The target is a bacterial DUF3173 domain-containing protein, with this sequence: MITVTKKDLIALGYGTSFAADIIREAKKLMISKGHTYYQSRKLDRVPREAVEELLGIRFQDGQAECTSCTPM

The starting antibody Fv, numbered sequentially along its heavy (H:) and light (L:) chains, with unprefixed residues belonging to the target, is: VH: QVQLQESGPGLVKPSETLSLTCSISGVSISDAFWSWIRQSPGKGLEWIGYIDDDEDTDYNPSLKSRLTISVDTSKNQFSLKITSVTAADTAVYYCASVDGGDPDDSEYWGQGTPVTVSS VL: EIVLTQSPATLSVSPGGRASLSCRASQSILIFLSWYQQKPGQAPRLVIYGASRLATDISPRFSGSRSGTDFNLTISRMQSGDFAVYFCQQRFGDGHTFGQGTKLEIK

A model of the two together, with the target as the first chain:
Amino acid sequence: MITVTKKDLIALGYGTSFAADIIREAKKLMISKGHTYYQSRKLDRVPREAVEELLGIRFQDGQAECTSCTPM
Amino acid sequence: QVQLQESGPGLVKPSETLSLTCSISGVSISDAFWSWIRQSPGKGLEWIGYIDDDEDTDYNPSLKSRLTISVDTSKNQFSLKITSVTAADTAVYYCASVDGGDPDDSEYWGQGTPVTVSS
Amino acid sequence: EIVLTQSPATLSVSPGGRASLSCRASQSILIFLSWYQQKPGQAPRLVIYGASRLATDISPRFSGSRSGTDFNLTISRMQSGDFAVYFCQQRFGDGHTFGQGTKLEIK
């Protein structure tokens, strides 16, 4: 499972504040699914699938960086 | 307890630079992300910009060419500069924390500081 | 630019009543909408984020909902401290915009 950080989202072209909001909401999504590991204050990454579910998109596989991701 | 306090000149002449500082206590500036917001009777609330713990910035596109937001970690402060000000920049200026990805963080605001741009 | 249109401009509600405030986005912003409360002479205070999540220390009498690009803030059992101006804010993509506000006043 590939994880996503705020910096990964910024590299993909998301604004800094939006990237932080995405990570926060993805953590809350994982907690709502019973994964209490994501309650950690220091955890800086979330599963890619959580971000994709939250945004309604699919990240392109094999891309090191995406400057224009298309919502799915 | 986290507290934010804006400081800077309340009066700025047209064409000069508006310069404000936000002093932070109760949390390290490295543990959160930070923003500036302003409010005026004509434009209501307007987001100015954002700076994270790595000093990456995100600016309001309408102001971007005139803005600088920066951090002074040693003083636990961050700052706002707006160049070439006009009367349209007259507002109450707020600094605020932005959650750095911790789902339990609160959003904290300063009390606001009025800035008037006038000859 | 994403425009947020709030309605109504002013809403009058009796104490103990129920208020419903609307915010419509000009395009999809998914769930990335916040609601703020502002009383005279004070900074705005976050009450709802992520369209429906209650902010820290905010009464559960506040709730938020989303249907597509239409967002609502509901306040049940109105108390004296709830009469204020309410703003929605989007944090989707670049730029953040606020709605123009809804003034919630005593009927």

All structures and binding effects here are computed predictions, not measurements.

Design 1. With the starting antibody as the template, the best design so far, what do H:Y50L and L:F32K do?

Result: They are predicted to impair binding. In the template, H:Y50 in CDR-H2 rests against S17, and L:F32 in CDR-L1 lies on F18, D21, I22 and L55. Lysine probably suits that largely hydrophobic patch poorly, but the variant has no reliable placement, and neither substitution is tested alone.

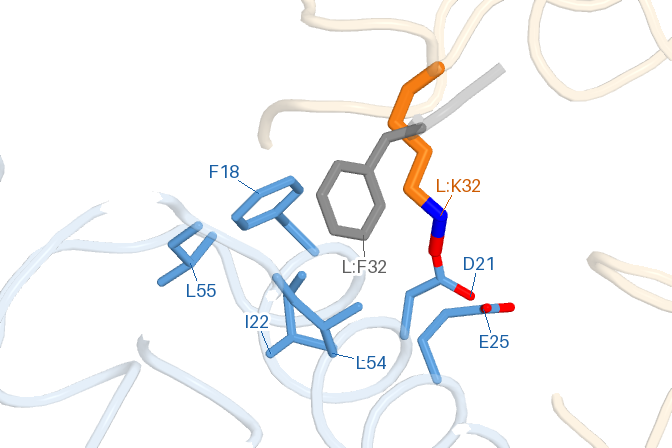
L:F32K beside target F18, D21, I22 and L55, with the old side chain gray, the new one orange and target residues blue. Only one of the repeated predictions is pictured each time, with dashes for its possible hydrogen bonds; the text goes by what most predictions agree on, which may be fewer bonds.

Design 2. How does the pair H:Y50V and H:D52Q fare?

Result: Computed binding goes down. H:D52 in CDR-H2 forms a salt bridge with K6, which neutral glutamine cannot keep, and valine has less reach toward S17 than tyrosine. Either could matter, as the new pose is uncertain.

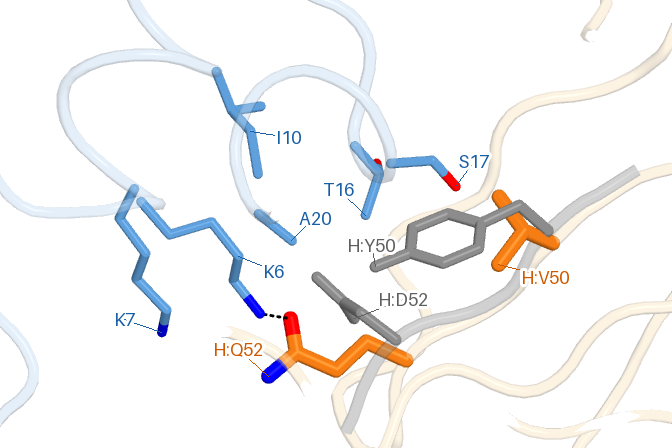
H:D52Q and H:Y50V with target K6, K7, T16 and S17.

Design 3. What follows from H:Y50G, H:D56S and L:F32A together?

Result: The design is less likely to bind, by the model. It gives up the rings that meet S17 and the F18 patch, along with the charge that pairs H:D56 with K7. No dependable pose shows which loss counts most.

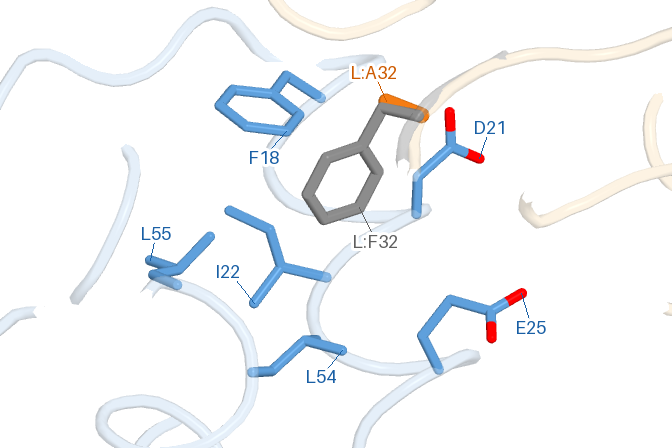
L:F32A laid onto the template's pose, near target F18, I22 and L55.

Design 4. What about H:Y50E alone?

Result: This is a predicted loss. A flexible acid replaces the ring against S17, and the model no longer places the antibody with confidence. In this template, glutamate apparently fails to make up for the tyrosine's contact.

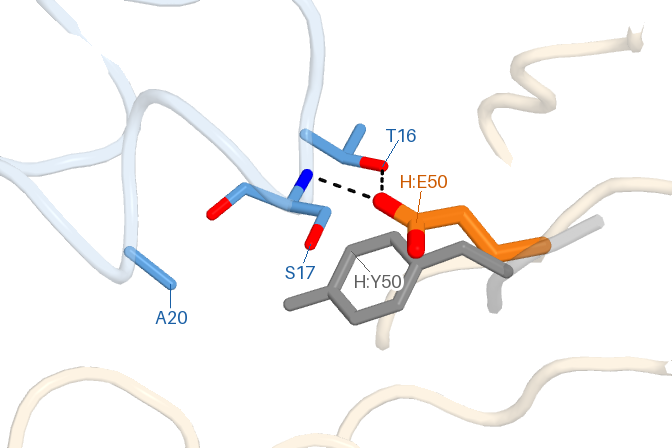
H:Y50E next to target T16, S17 and A20.

Design 5. How does CDR-L1 respond to L:I31W?

Result: Binding is predicted to weaken. L:I31 sits against E25 on a target helix. Tryptophan may be too bulky there, though the pose is too uncertain to show a clash.

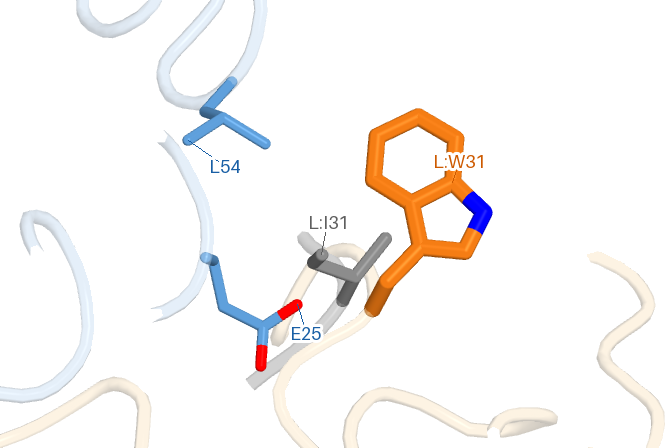
L:I31W with target E25 and L54.

Design 6. What is the effect of H:P103R, L:F32N and L:G93V?

Result: The trio is predicted to impair binding. H:P103 in CDR-H3 contacts K28 and hydrogen-bonds to it through the backbone, while L:G93 in CDR-L3 only grazes F18. Arginine near a lysine and polar asparagine on the hydrophobic patch are both plausible liabilities, but no trustworthy pose separates them.

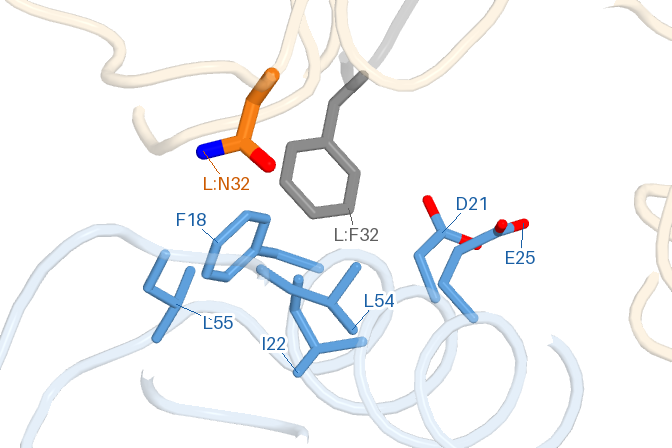
L:F32N facing target F18, D21, I22 and L55.

Design 7. What happens with H:D52R and L:R91M?

Result: Computed binding drops sharply. The template pairs H:D52 with K6, and L:R91 in CDR-L3 with D21. Both salt bridges become impossible, and the new arginine could repel K6. Removing the like charge between L:R91 and R24 apparently does not compensate, and the pose is unresolved.

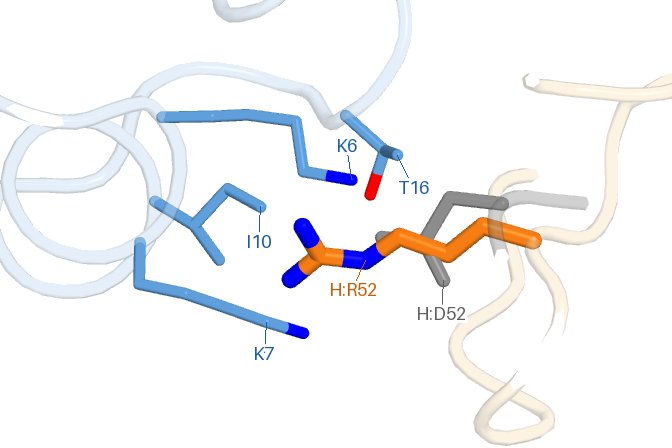
H:D52R laid onto the template's pose, near target K6 and K7.

Design 8. How do H:G101L, L:F32L and L:G93L perform?

Result: The model makes this design less likely to bind and cannot place it reliably. H:G101 in CDR-H3 has a backbone hydrogen bond to K27. Replacing either glycine may crowd or restrict its loop, and leucine at L:32 stays hydrophobic but lacks the broad ring.

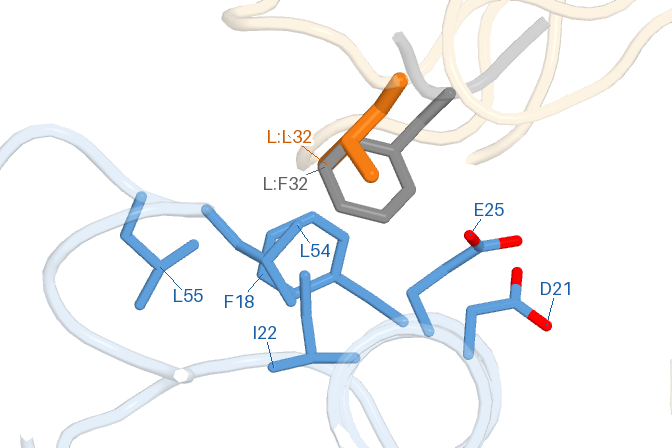
L:F32L beside target F18, I22, L54 and L55.

Design 9. What comes of H:F33D with L:D94Y?

Result: The pair gives a predicted gain and becomes the template. In CDR-H1, H:33 trades ring contacts with K6 and A20 for a salt bridge to K6. In CDR-L3, L:94 goes from brushing G15 to lying against M72, while L:Y49 loses contact with E25. An acid near lysine and a ring near methionine both make chemical sense, so neither takes sole credit.

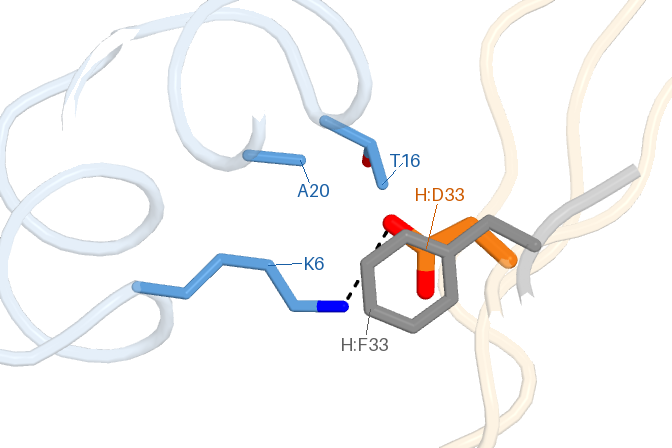
H:F33D with target K6, T16 and A20.

Design 10. Where do H:Y50R and H:D104F lead?

Result: Computed binding falls. H:R50 keeps contact with S17, adding a hydrogen bond to it and a salt bridge to D21. H:104, previously without a steady partner, now meets the target's I31 and Q39, and H:D33 and H:D53 gain salt bridges. However, H:D58 loses its bond to the T16 backbone, H:G101 its bond to K27, and H:D102 its packing against R41. These losses may outweigh the additions.

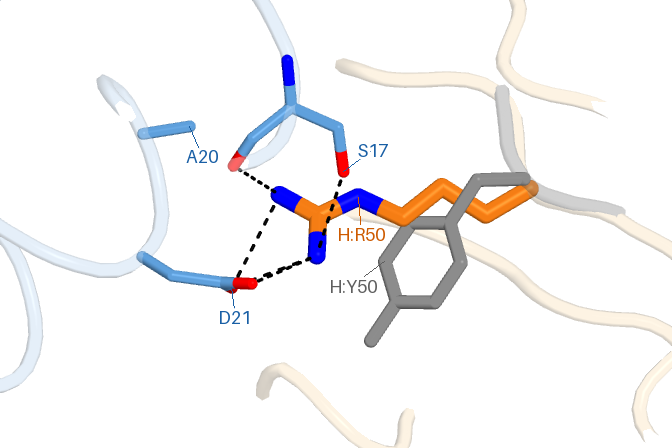
H:Y50R near target S17, A20 and D21, with the old binder laid onto the new pose.

Design 11. What do H:D33F, H:W34L and L:Y94D do?

Result: They bring a large predicted loss. Both substitutions of design 9 are undone: H:F33 contacts A20 and R24 instead of bridging to K6, and L:94 leaves M72. Other heavy-chain acids gain salt bridges, but H:G101, H:D102 and L:I31 lose contacts. H:34 has no steady target contact in either form, so any effect there is probably indirect, perhaps through support of the loop.

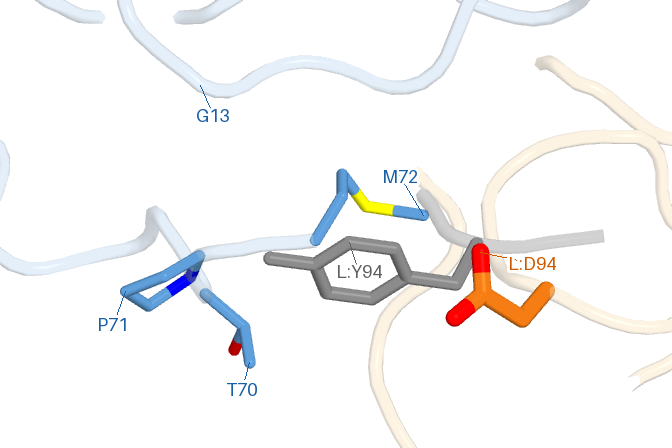
L:Y94D with target G13, P71 and M72.

Design 12. How does the model treat H:Y50F and H:D58N?

Result: The design is less likely to bind, by the model. H:F50 touches A20 as well as S17, and H:58 in CDR-H2 moves its hydrogen bond from the backbone of T16 to that of S17. The pose shifts, with new salt bridges to K6 and R24, but H:D54 parts from K7, H:G101 from K27 and H:D102 from R41. Even conservative substitutions can rearrange distant contacts.

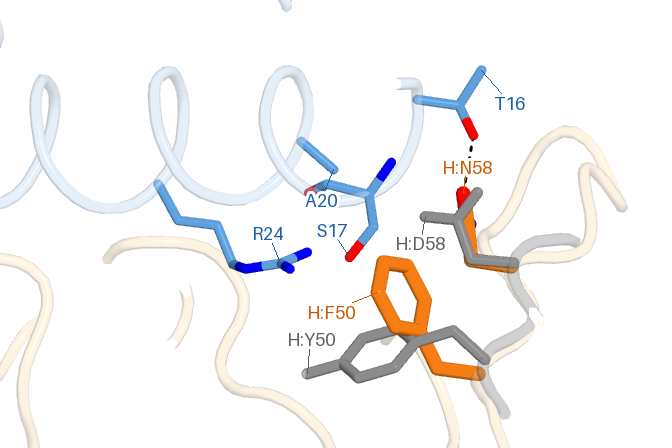
H:D58N and H:Y50F near target T16, S17 and A20, with the old binder laid onto the new pose.

Design 13. What is the outcome of H:E55G and H:D102G?

Result: They are predicted to improve binding, and both enter the template. H:55 has no steady target contact before or after. H:102 gives up its salt bridge and packing with R41, now only skimming it, and H:P103 loses its backbone bond to K28. The contacts do not explain the gain, though glycine might let the loops settle more easily.

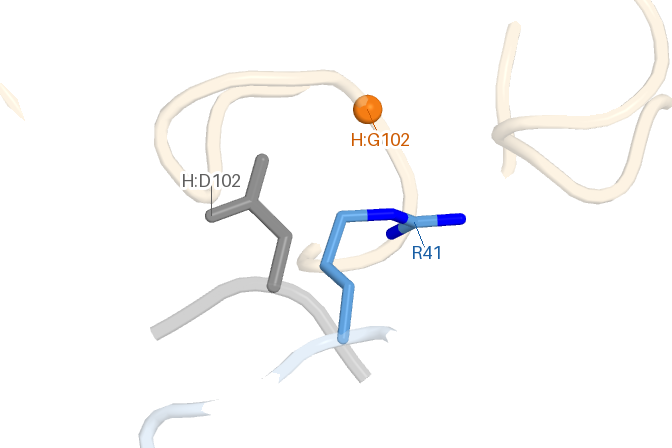
H:D102G by target R41, with the old binder laid onto the new pose.

Design 14. What about H:D33Y, H:G102D and L:H96S?

Result: Computed binding goes down. H:D33 only grazes A20 in this template, whereas tyrosine lies against K6 and A20, and H:D102 regains its salt bridge to R41. L:96 in CDR-L3 loses its hydrogen bond to S17, as does H:D58, although new bonds form to T16 and G15. Lost bonding at S17 may contribute, but no substitution is isolated.

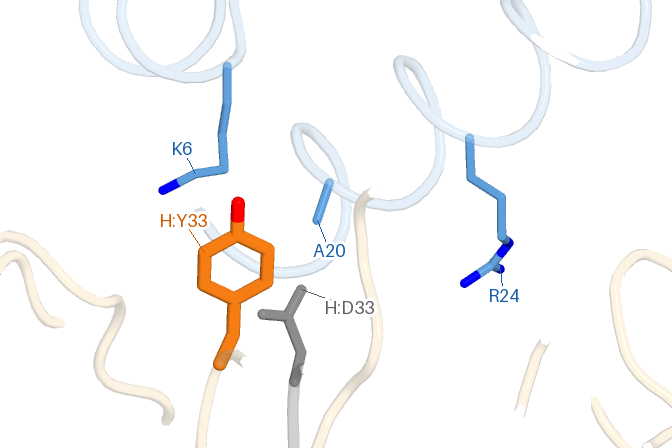
H:D33Y with target K6, A20 and R24.

Design 15. How do H:G101L and L:F92L fare together?

Result: The design is far less likely to bind, by the model, and has no settled pose. H:G101 lies just within reach of R24 and R41, where leucine may not fit. L:F92 in CDR-L3 rests on F18, an aromatic pairing that leucine cannot reproduce.

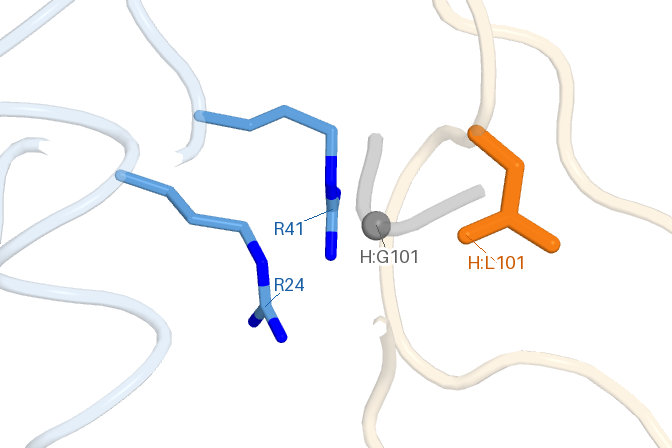
H:G101L laid onto the template's pose, near target R24 and R41.

Design 16. What does H:P103Y do by itself?

Result: It yields a predicted gain and is carried forward. The proline has no steady contact in this template. Tyrosine reaches K28, Q39, S40 and R41 and makes a backbone hydrogen bond to K28, so filling this space probably helps. H:D104 also gains a salt bridge to R41, and L:Y94 a bond to the G13 backbone.

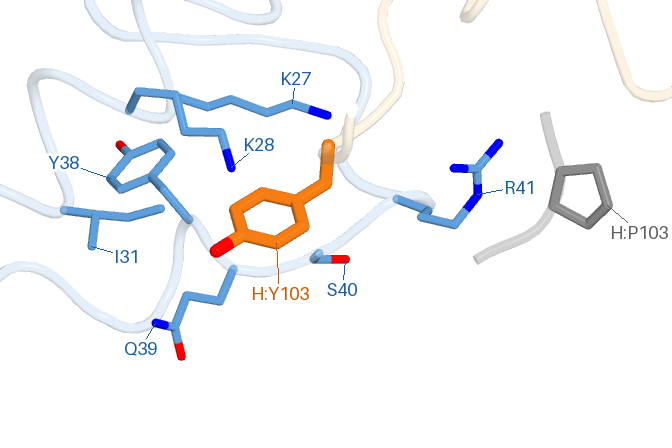
H:P103Y among target K28, Q39, S40 and R41, with the old binder laid onto the new pose.

Design 17. What follows from H:Y50E, H:Y103V and L:H96S?

Result: Computed binding goes up, making this the template. H:E50 keeps the tyrosine's contacts with T16 and S17 and adds hydrogen bonds to both backbones and to the S17 side chain. An acid suits such donors at the start of a helix. H:V103 exchanges the ring's broad contacts for a backbone bond to R41, and L:S96 lets go of S17.

The pose shifts, bringing H:D33 onto T16, and H:V98 and L:R91 onto S17, while H:D99, H:G101 and H:D104 lose their links to R24, K27 and R41. H:Y50E in design 4 and L:H96S in design 14 both belonged to predicted losses, so their value seems to depend on the surrounding residues.

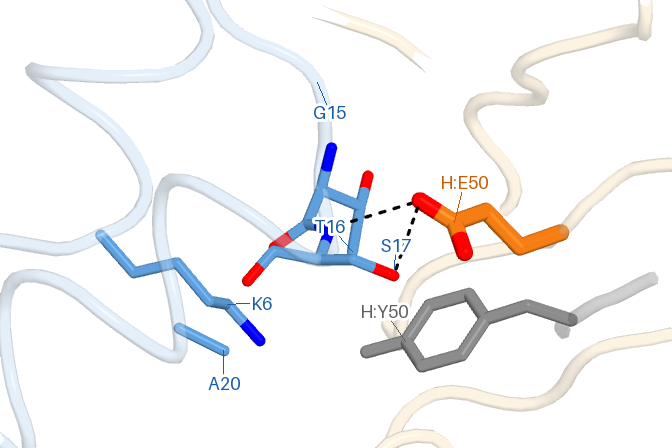
H:Y50E with target G15, T16 and S17.

Design 18. What is the effect of L:F32P?

Result: It is predicted to impair binding severely. The phenylalanine covers F18, D21, I22, L54 and L55. Proline cannot span that surface and may also distort CDR-L1, and no credible pose emerges.

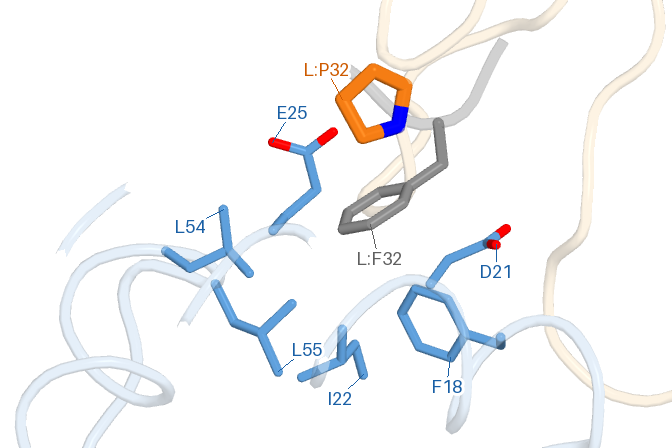
L:F32P laid onto the template's pose, facing target F18, I22, L54 and L55.

The best overall is design 17, which has a confidently modelled interface and is far more likely to bind than the start, by the model. It carries H:F33D, H:Y50E, H:E55G, H:D102G, H:P103V, L:D94Y and L:H96S.

Its sequence is: VH: QVQLQESGPGLVKPSETLSLTCSISGVSISDADWSWIRQSPGKGLEWIGEIDDDGDTDYNPSLKSRLTISVDTSKNQFSLKITSVTAADTAVYYCASVDGGGVDDSEYWGQGTPVTVSS VL: EIVLTQSPATLSVSPGGRASLSCRASQSILIFLSWYQQKPGQAPRLVIYGASRLATDISPRFSGSRSGTDFNLTISRMQSGDFAVYFCQQRFGYGSTFGQGTKLEIK

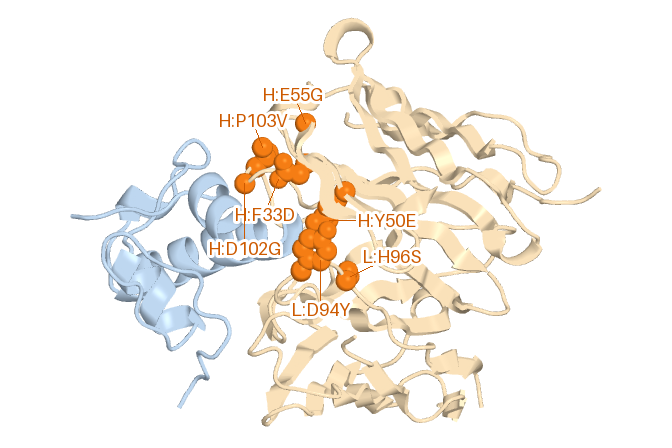
The final complex, with the target pale blue, the binder pale orange and side chains that differ from the start as orange spheres.

For this target, the predictions favor aromatic cover of the hydrophobic patch formed by F18, I22, L54 and L55. L:F32 is central, supported by L:F92 and L:L30. Every design replacing L:F32 is a predicted loss, although only proline is tested alone.

They also favor matching charges around that patch. H:D33, H:D52, H:D53 and H:D54 face K6 and K7, H:D105 pairs with K28, and L:R91 and L:R53 meet D21 and E25. The G15 to S17 stretch takes hydrogen-bond partners, namely the L:G93 backbone, H:D58 and H:E50, with that glutamate favored only in the final combination. Near R41, H:103 can contribute through a tyrosine ring or a valine's backbone.

The predictions argue against tryptophan at L:31 and, less directly because these come in combinations, against removing the acid at H:52, returning a ring to H:33, or enlarging H:G101 and L:G93. Extra salt bridges alone do not ensure a predicted gain, so each substitution is best judged within its own template.